Client: The target is a bacterial glutaredoxin family protein.

Target sequence: MAEVIVYSADWCGDCVRAKNFLREHNIPFEERNIMMDAKLAEEVVQYNIEAGLGPKRRIPIILHQGNILSEPSNDELAEEFGIRL

Starting minibinder sequence: NKLFFFNLFSPKYQELIKEIMRINIDILKNLDSGKYSDEDPEFLKDLLEAEKEIKKVAKKLGYTDDDVDDAHMDAGAGFGSTKALIKFFEEVLA

In silico complex, binder last:
Amino acid sequence: MAEVIVYSADWCGDCVRAKNFLREHNIPFEERNIMMDAKLAEEVVQYNIEAGLGPKRRIPIILHQGNILSEPSNDELAEEFGIRL
Amino acid sequence: NKLFFFNLFSPKYQELIKEIMRINIDILKNLDSGKYSDEDPEFLKDLLEAEKEIKKVAKKLGYTDDDVDDAHMDAGAGFGSTKALIKFFEEVLA
Repeated sequence: MAEVIVYSADWCGDCVRAKNFLREHNIPFEERNIMMDAKLAEEVVQYNIEAGLGPKRRIPIILHQGNILSEPSNDELAEEFGIRL
Repeated sequence: NKLFFFNLFSPKYQELIKEIMRINIDILKNLDSGKYSDEDPEFLKDLLEAEKEIKKVAKKLGYTDDDVDDAHMDAGAGFGSTKALIKFFEEVLA
């Protein structure tokens, strides 16, 4: 079973949009809310670096099958998860 | 928690952080009180409109999109709860 991890914050509209997309398509995910622990915000920066964007503080970060999606659109999510819109 | 405001760094971001707090505080209060659930379409609508307003204000103040990301993260990460974040916003905006 593929695990999906979402780095998010409650104040983040793109995070809420992305989570709603995943829920609508029945894709389970584990949420890592950066409001809970500043170390999670540091992990976001590292994942943006690994994704080739540099030390950015962009959320959501979505991890799936070794891929790192930074601020993915719903179209990019559909492509990653094989969903036809 | 005004002492942690100095850890938000250079004077460059202080005005932007205050605007982010001002724009978001009522949305966060509605989430915390249960007026919204996190799946409520009105919650997403209000967050997206707030994001547009934040970017508009930031542009007028001379900030980049990267500055907004930095300021937003500094204003929102590591507080332990929405309630704690709201309390911090109230102290800064007072």

Consultant: All structures and binding effects discussed here are computed, not measured.

Client: What does Thr82Leu do in the binder's fifth helix, where threonine hydrogen-bonds to the target's Asp10?

Consultant: It is predicted to be beneficial and becomes the running best. Leucine gives up that bond and packs against the target's Met35, while hydrogen bonds appear from binder Glu51 and Gly76 to target Gly13 and Trp11. Nonpolar contact with methionine may be worth more here than the polar bond.

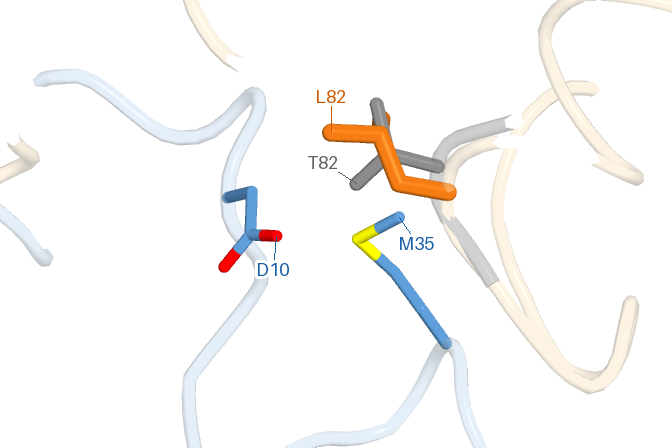
Thr82Leu near target Asp10 and Met35, with the old side chain gray, the new one orange and target residues blue. These views use one predicted model apiece and draw its polar contacts as dashes; the discussion ignores those that don't recur across predictions.

Client: Binder Phe43, in the third helix, rests on the target's Val16. How does Phe43Trp fare?

Consultant: Computed binding goes down, so phenylalanine stays. Tryptophan touches target Asp10 as well as Val16, but binder Leu28 loses target Trp11 and binder Glu39 loses its salt bridge to target Arg23. The larger ring may displace its neighbors.

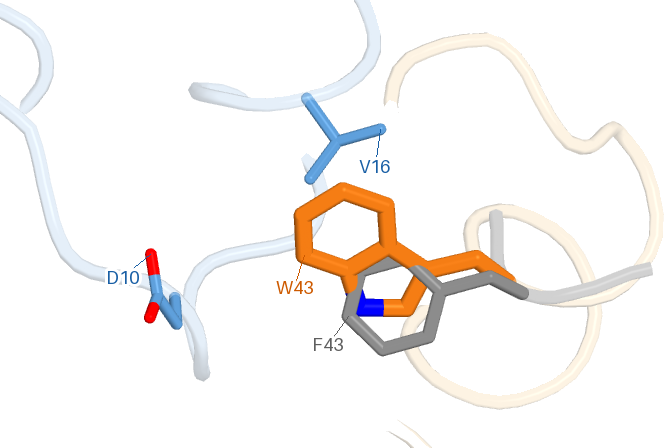
Phe43Trp with target Asp10 and Val16.

Client: In the binder's fourth helix, Asp69 forms a salt bridge with target Arg58 but lies near the like-charged target Glu71. What about Asp69Asn?

Consultant: This design outperforms the running best in silico and replaces it. Asparagine packs on target Arg58 and hydrogen-bonds to the backbone of target Arg57. Relief from repulsion, together with the new bond, probably outweighs losing both that salt bridge and one between binder Asp66 and target Lys56.

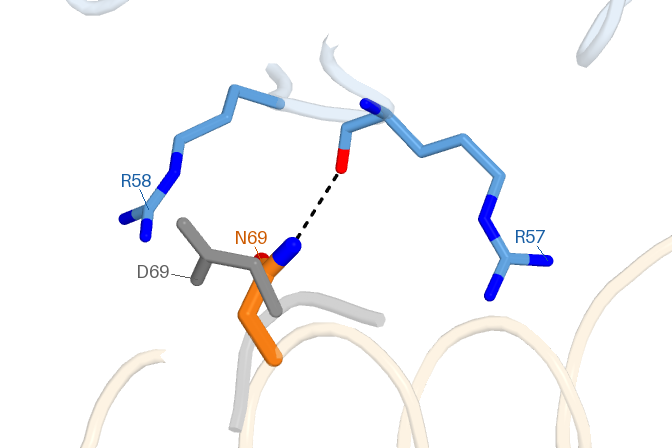
Asp69Asn with target Arg57 and Arg58.

Client: And Gly76Leu? That binder loop glycine hydrogen-bonds through its backbone to the target's Trp11.

Consultant: It is predicted to be strongly deleterious and is dropped. Leucine packs on Trp11, but the hydrogen bond goes, and binder Asp70, Met73 and Ala77 lose contacts with target Arg57, Trp11 and Ile34, respectively. The loop may need glycine's small size or backbone freedom.

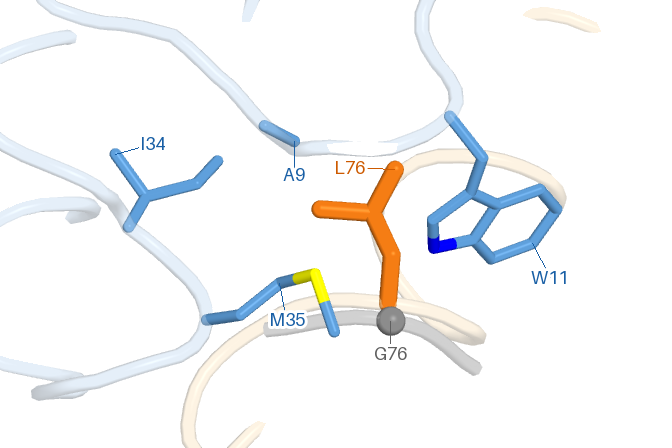
Gly76Leu with target Ala9, Trp11, Ile34 and Met35.

Client: Suppose Leu31Lys and Asp38Glu come together. Binder Leu31, in the second helix, packs on target Asp10. Binder Asp38, in a loop, pairs with target Arg23 and sits near the like-charged target Glu31.

Consultant: Computed binding goes up, and both substitutions enter the running best. Lysine keeps the packing and adds a salt bridge to Asp10. Glutamate pairs with target Lys19 and Arg23 and touches target Val16, although it lies near the target's acidic Asp10 and Glu31, and binder Glu39 loses its bridge to Arg23. Better charge pairing is plausible, but the credit cannot be divided.

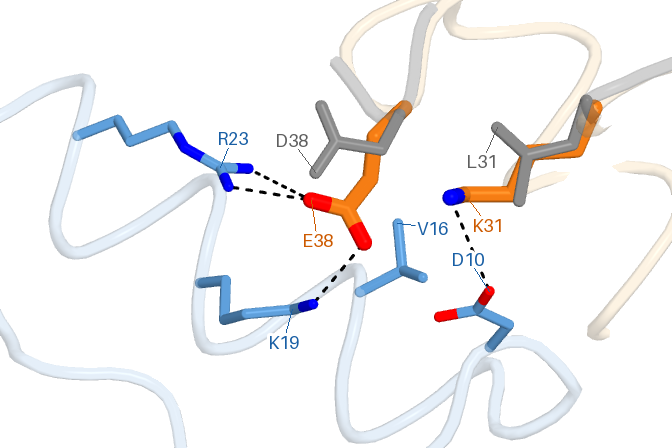
Leu31Lys and Asp38Glu with target Asp10, Val16, Lys19 and Arg23.

Client: What happens with His72Leu plus Gly78Ile? Binder His72, in the fourth helix, packs on target Trp11, and the binder's loop residue Gly78 makes backbone hydrogen bonds with target Ile34 and Met35.

Consultant: The pair underperforms badly in silico, and neither is kept. Leucine still touches Trp11, but isoleucine has no stable contact, and binder Phe79 loses its backbone bond to Met35. A disturbed loop is a likely contributor, though this design cannot separate the two substitutions.

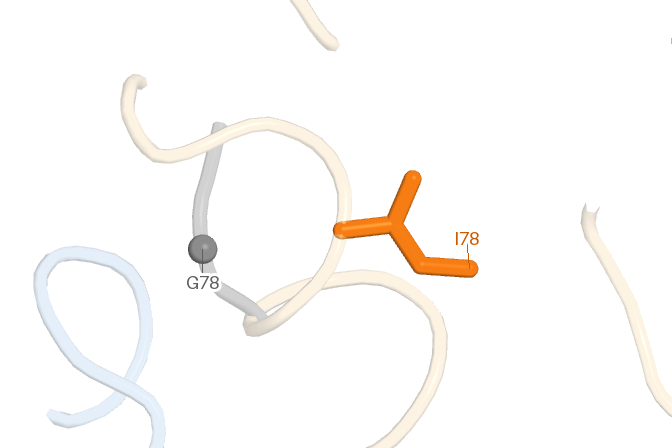
Gly78Ile, with the old binder laid onto the new pose and no target residue near enough to draw.

Client: Asn24, in the binder's second helix, only grazes the target's Trp11. How does Asn24Leu compare?

Consultant: Predicted binding falls, so asparagine remains. Leucine also just brushes Trp11, and binder Glu51 regains a hydrogen bond to the backbone of target Gly13. These contacts do not explain the decline.

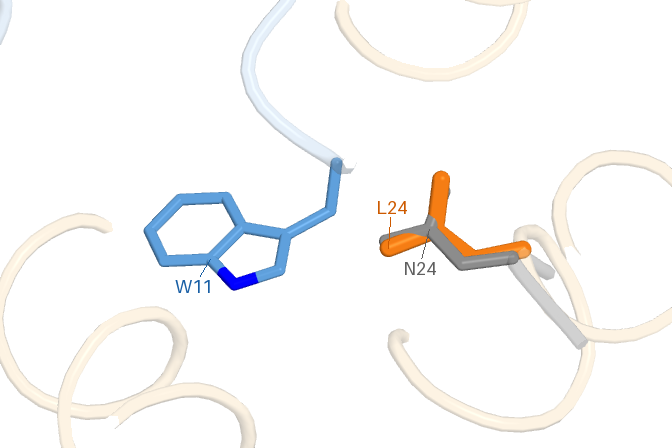
Asn24Leu with target Trp11.

Client: Then take Asn24Ala with Glu38Asp. Binder Asn24 has that faint contact with target Trp11, while binder Glu38 pairs with target Lys19 and Arg23 and packs on target Val16.

Consultant: Computed binding drops sharply, and the running best stands. Alanine packs on Trp11, but aspartate makes only glancing contacts, without glutamate's salt bridges. Binder Lys31 also loses its bridge to target Asp10, and binder Gly78 its bond to target Met35. The shorter acid may lack reach, but alanine could share the blame.

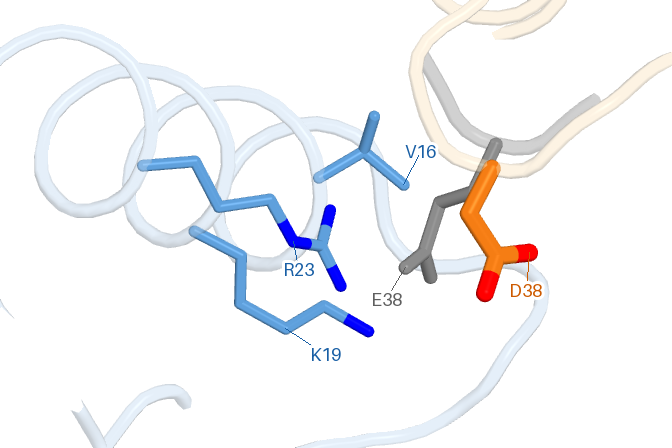
Glu38Asp with target Val16, Lys19 and Arg23.

Client: Binder Asp66, in the fourth helix, forms salt bridges with target Lys56 and Arg58 and packs on the lysine. What does Asp66Glu do?

Consultant: It is predicted to be neutral and is not carried forward. Glutamate retains only the bridge to Arg58, which suggests that either acid serves and that the Lys56 contact adds little.

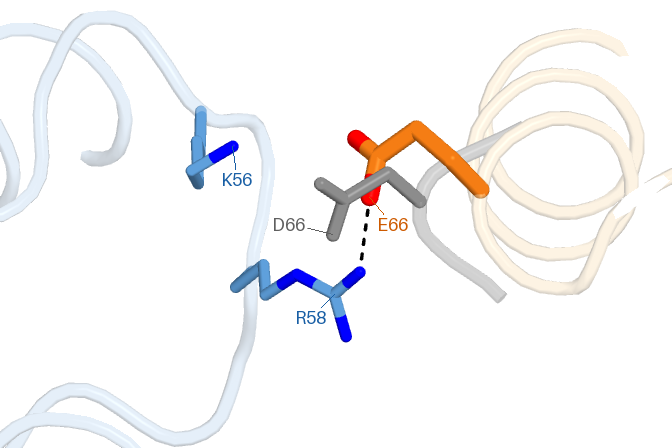
Asp66Glu with target Lys56 and Arg58.

Client: Binder Leu82 lies against the target's Met35. What about Leu82His?

Consultant: This design underperforms in silico, so leucine stays. Histidine packs on target Met35 and Asp10 and hydrogen-bonds to the aspartate. Threonine offers that bond too, and both trail leucine, so the site seems to prefer a nonpolar side chain.

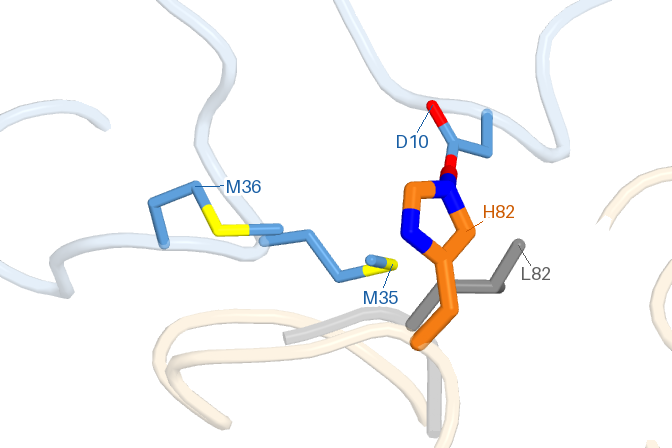
Leu82His with target Asp10, Met35 and Met36.

Client: And Phe79Trp, in the binder loop, where phenylalanine makes a backbone hydrogen bond with target Met35?

Consultant: Computed binding is essentially unchanged, and the running best keeps phenylalanine. Tryptophan makes the same bond. Because that contact uses the main chain, the choice of aromatic ring probably matters little.

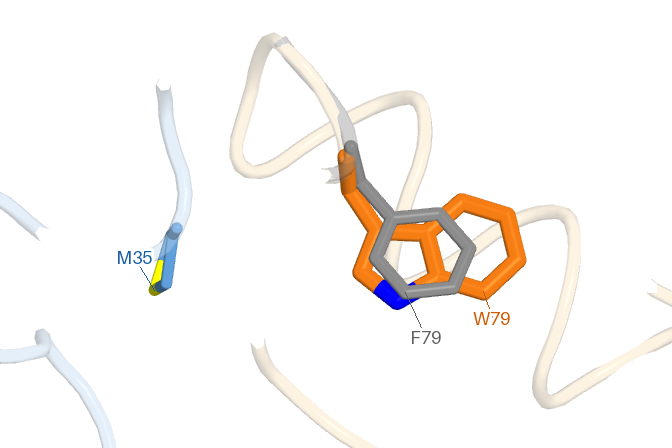
Phe79Trp with target Met35.

Client: Binder His72 packs on the target's Trp11. How does His72Val fare?

Consultant: The substitution is predicted to be highly deleterious and is discarded. Valine still touches Trp11, and binder Ile20 and Asn24 now do too, so lost contacts offer no explanation. Histidine's flat, polar ring may fit in a way that aliphatic side chains cannot, which would also be consistent with the design containing His72Leu.

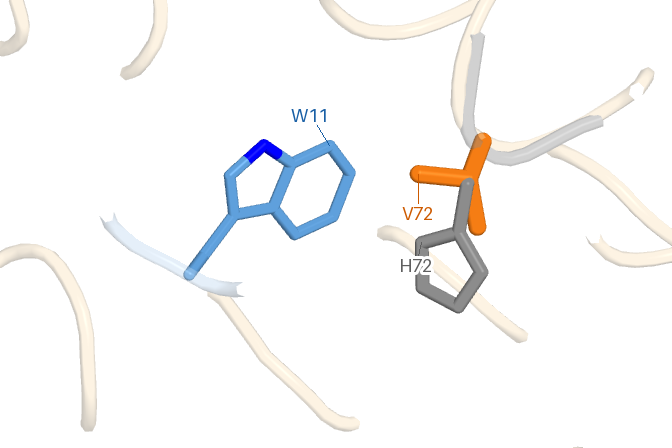
His72Val with target Trp11.

Client: Consider Asp66Leu with Asp70Phe, both in the binder's fourth helix. Asp66 pairs with target Lys56 and Arg58, and Asp70 with target Arg57.

Consultant: Computed binding goes down steeply, and both aspartates stay. The prediction yields no reliable placement for the binder, so new contacts cannot be described. Replacing acids with hydrophobic groups beside a basic loop probably removes important attraction, although neither substitution is isolated.

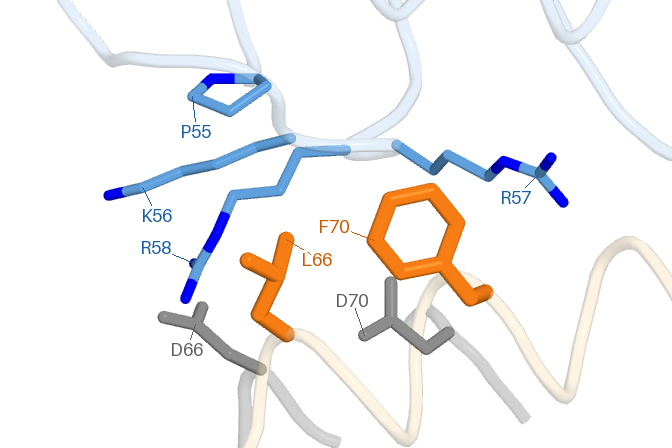
Asp66Leu and Asp70Phe with target Pro55, Lys56, Arg57 and Arg58.

Client: What about Gly78Leu alone? That binder glycine bonds backbone to backbone with target Ile34 and Met35.

Consultant: It heavily underperforms the running best in silico and is set aside. Leucine finds no lasting contact, and binder Phe79 and Gly80 both lose their backbone bonds to Met35. Together with the design containing Gly78Ile, this suggests that bulk here prevents the loop from lying against the target.

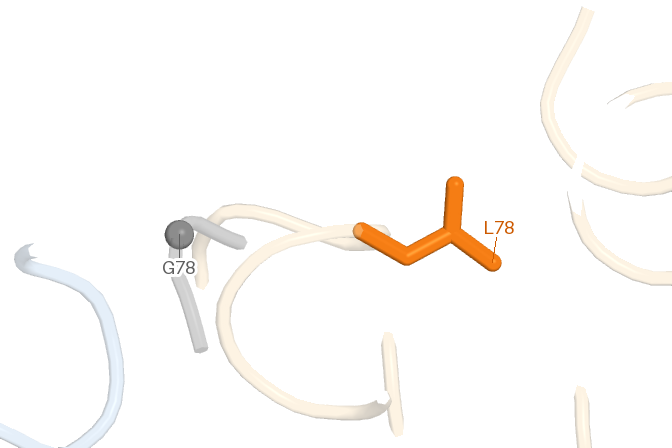
Gly78Leu, with the old binder overlaid on the new pose and no target residue close enough to show.

Client: Leu85, in the binder's fifth helix, packs on the target's Met35. What does Leu85Val do?

Consultant: Computed binding goes up, making this the running best. Valine still packs on Met35, and binder Asn69 gains packing against target Arg57. The smaller side chain may let the binder settle more comfortably, though the contacts give little evidence of why.

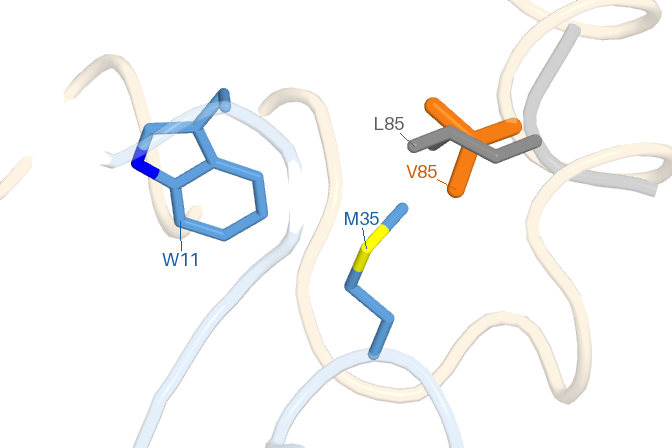
Leu85Val with target Trp11 and Met35.

Client: And Leu82Ile, where the binder's leucine also touches target Met35?

Consultant: The predicted effect is neutral, so leucine is retained. Isoleucine packs on target Met35 and Asp10, while binder Lys31 loses its packing on Asp10. Either aliphatic shape appears to suit this site.

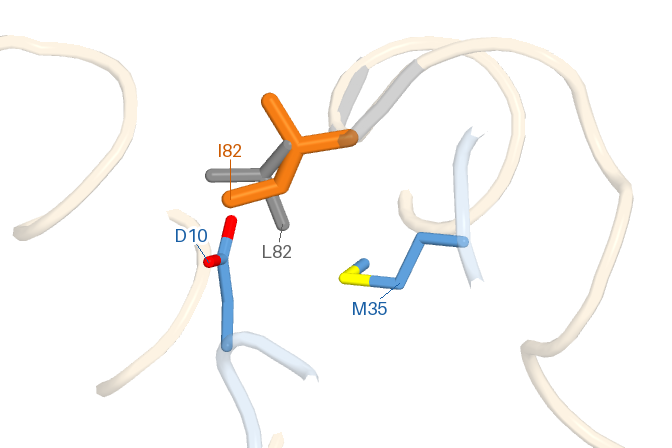
Leu82Ile with target Asp10 and Met35.

Client: Binder Met73, in the fourth helix, packs against target Ile34 and Arg57. How does Met73Lys compare?

Consultant: It is predicted to be severely deleterious, and methionine stays. Lysine leaves Ile34 and lies against target Arg57, Arg58 and Ile59. It probably suffers both from losing a hydrophobic contact and from bringing positive charge next to arginines.

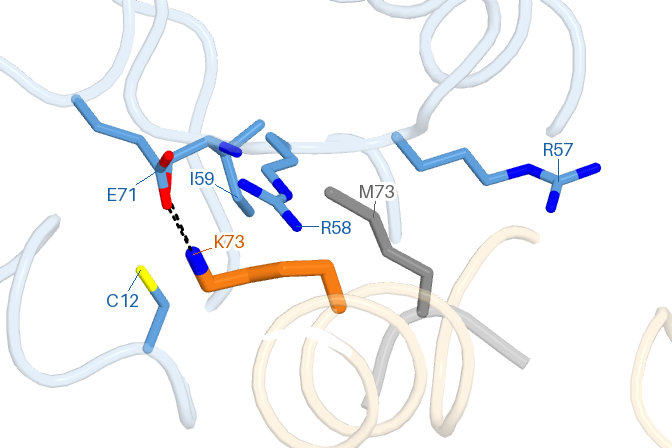
Met73Lys with target Cys12, Arg57, Arg58, Ile59 and Glu71, the old binder laid onto the new pose.

Client: What happens with Gly80Arg? This binder loop glycine makes a backbone hydrogen bond with target Met35.

Consultant: The design underperforms in silico and is not adopted. Arginine only skims target Met35 and Met36, and the contacts with Met35 through the binder's Gly78 backbone and Leu82 side chain are lost. New contacts elsewhere, including binder Asp70 with the backbone of target Arg57, apparently cannot make up for a shifted loop.

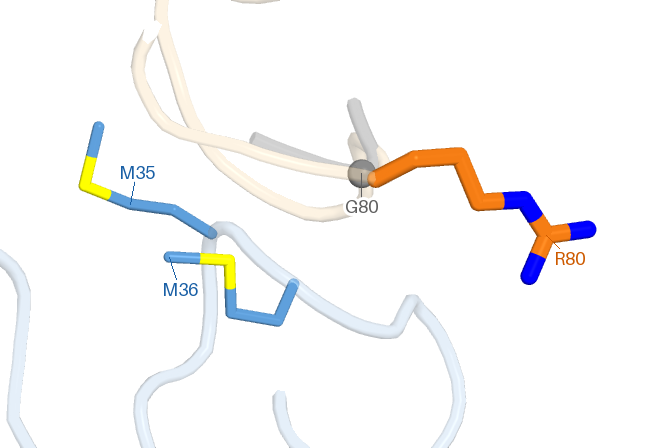
Gly80Arg with target Met35 and Met36.

Client: Which design is best overall?

Consultant: The one carrying Leu31Lys, Asp38Glu, Asp69Asn, Thr82Leu and Leu85Val. It far outperforms the starting design in silico, and its interface is predicted with confidence.

Its sequence: NKLFFFNLFSPKYQELIKEIMRINIDILKNKDSGKYSEEDPEFLKDLLEAEKEIKKVAKKLGYTDDDVNDAHMDAGAGFGSLKAVIKFFEEVLA

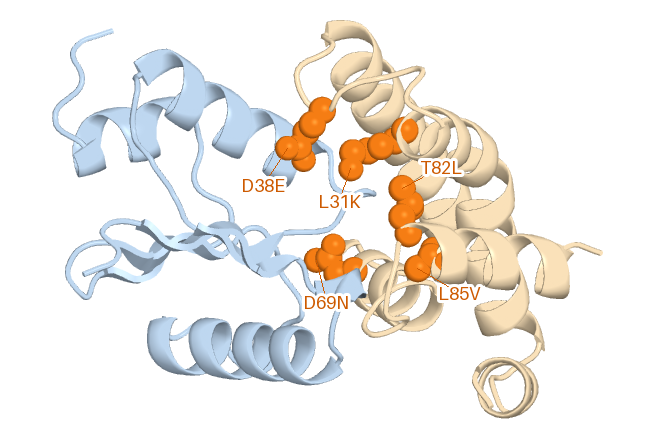
The whole final complex, with the target pale blue, the binder pale orange and side chains that differ from the start as orange spheres.

Client: So what does this target want from a binder?

Consultant: The predictions favor a loop whose backbone, at binder positions 78 to 80, hydrogen-bonds to target Ile34 and Met35. Glycine is preferred at 76, 78 and 80, while either phenylalanine or tryptophan serves at 79. Around those same target residues they favor nonpolar binder side chains: methionine at 73, leucine or isoleucine at 82, and valine over leucine at 85.

The target's Trp11 is covered by binder His72, Leu28 and Leu47. Binder Phe43, Leu44 and Leu48 pack along the target helix bearing Gly13 and Val16, although none of these leucines is tested by substitution.

The target's basic loop, Lys56 to Arg58, is met by binder acids at 66, 70 and 74, with neutral asparagine preferred at 69, where an acid sits near target Glu71. Binder Lys31 and Glu38 are favored as a pair, the first facing target Asp10 and the second target Lys19 and Arg23.

The predictions argue against bulk at the loop glycines, tryptophan at 43, leucine at 24, valine at 72, lysine at 73, polar residues at 82, and replacing the acids at 66 and 70 together with hydrophobic side chains.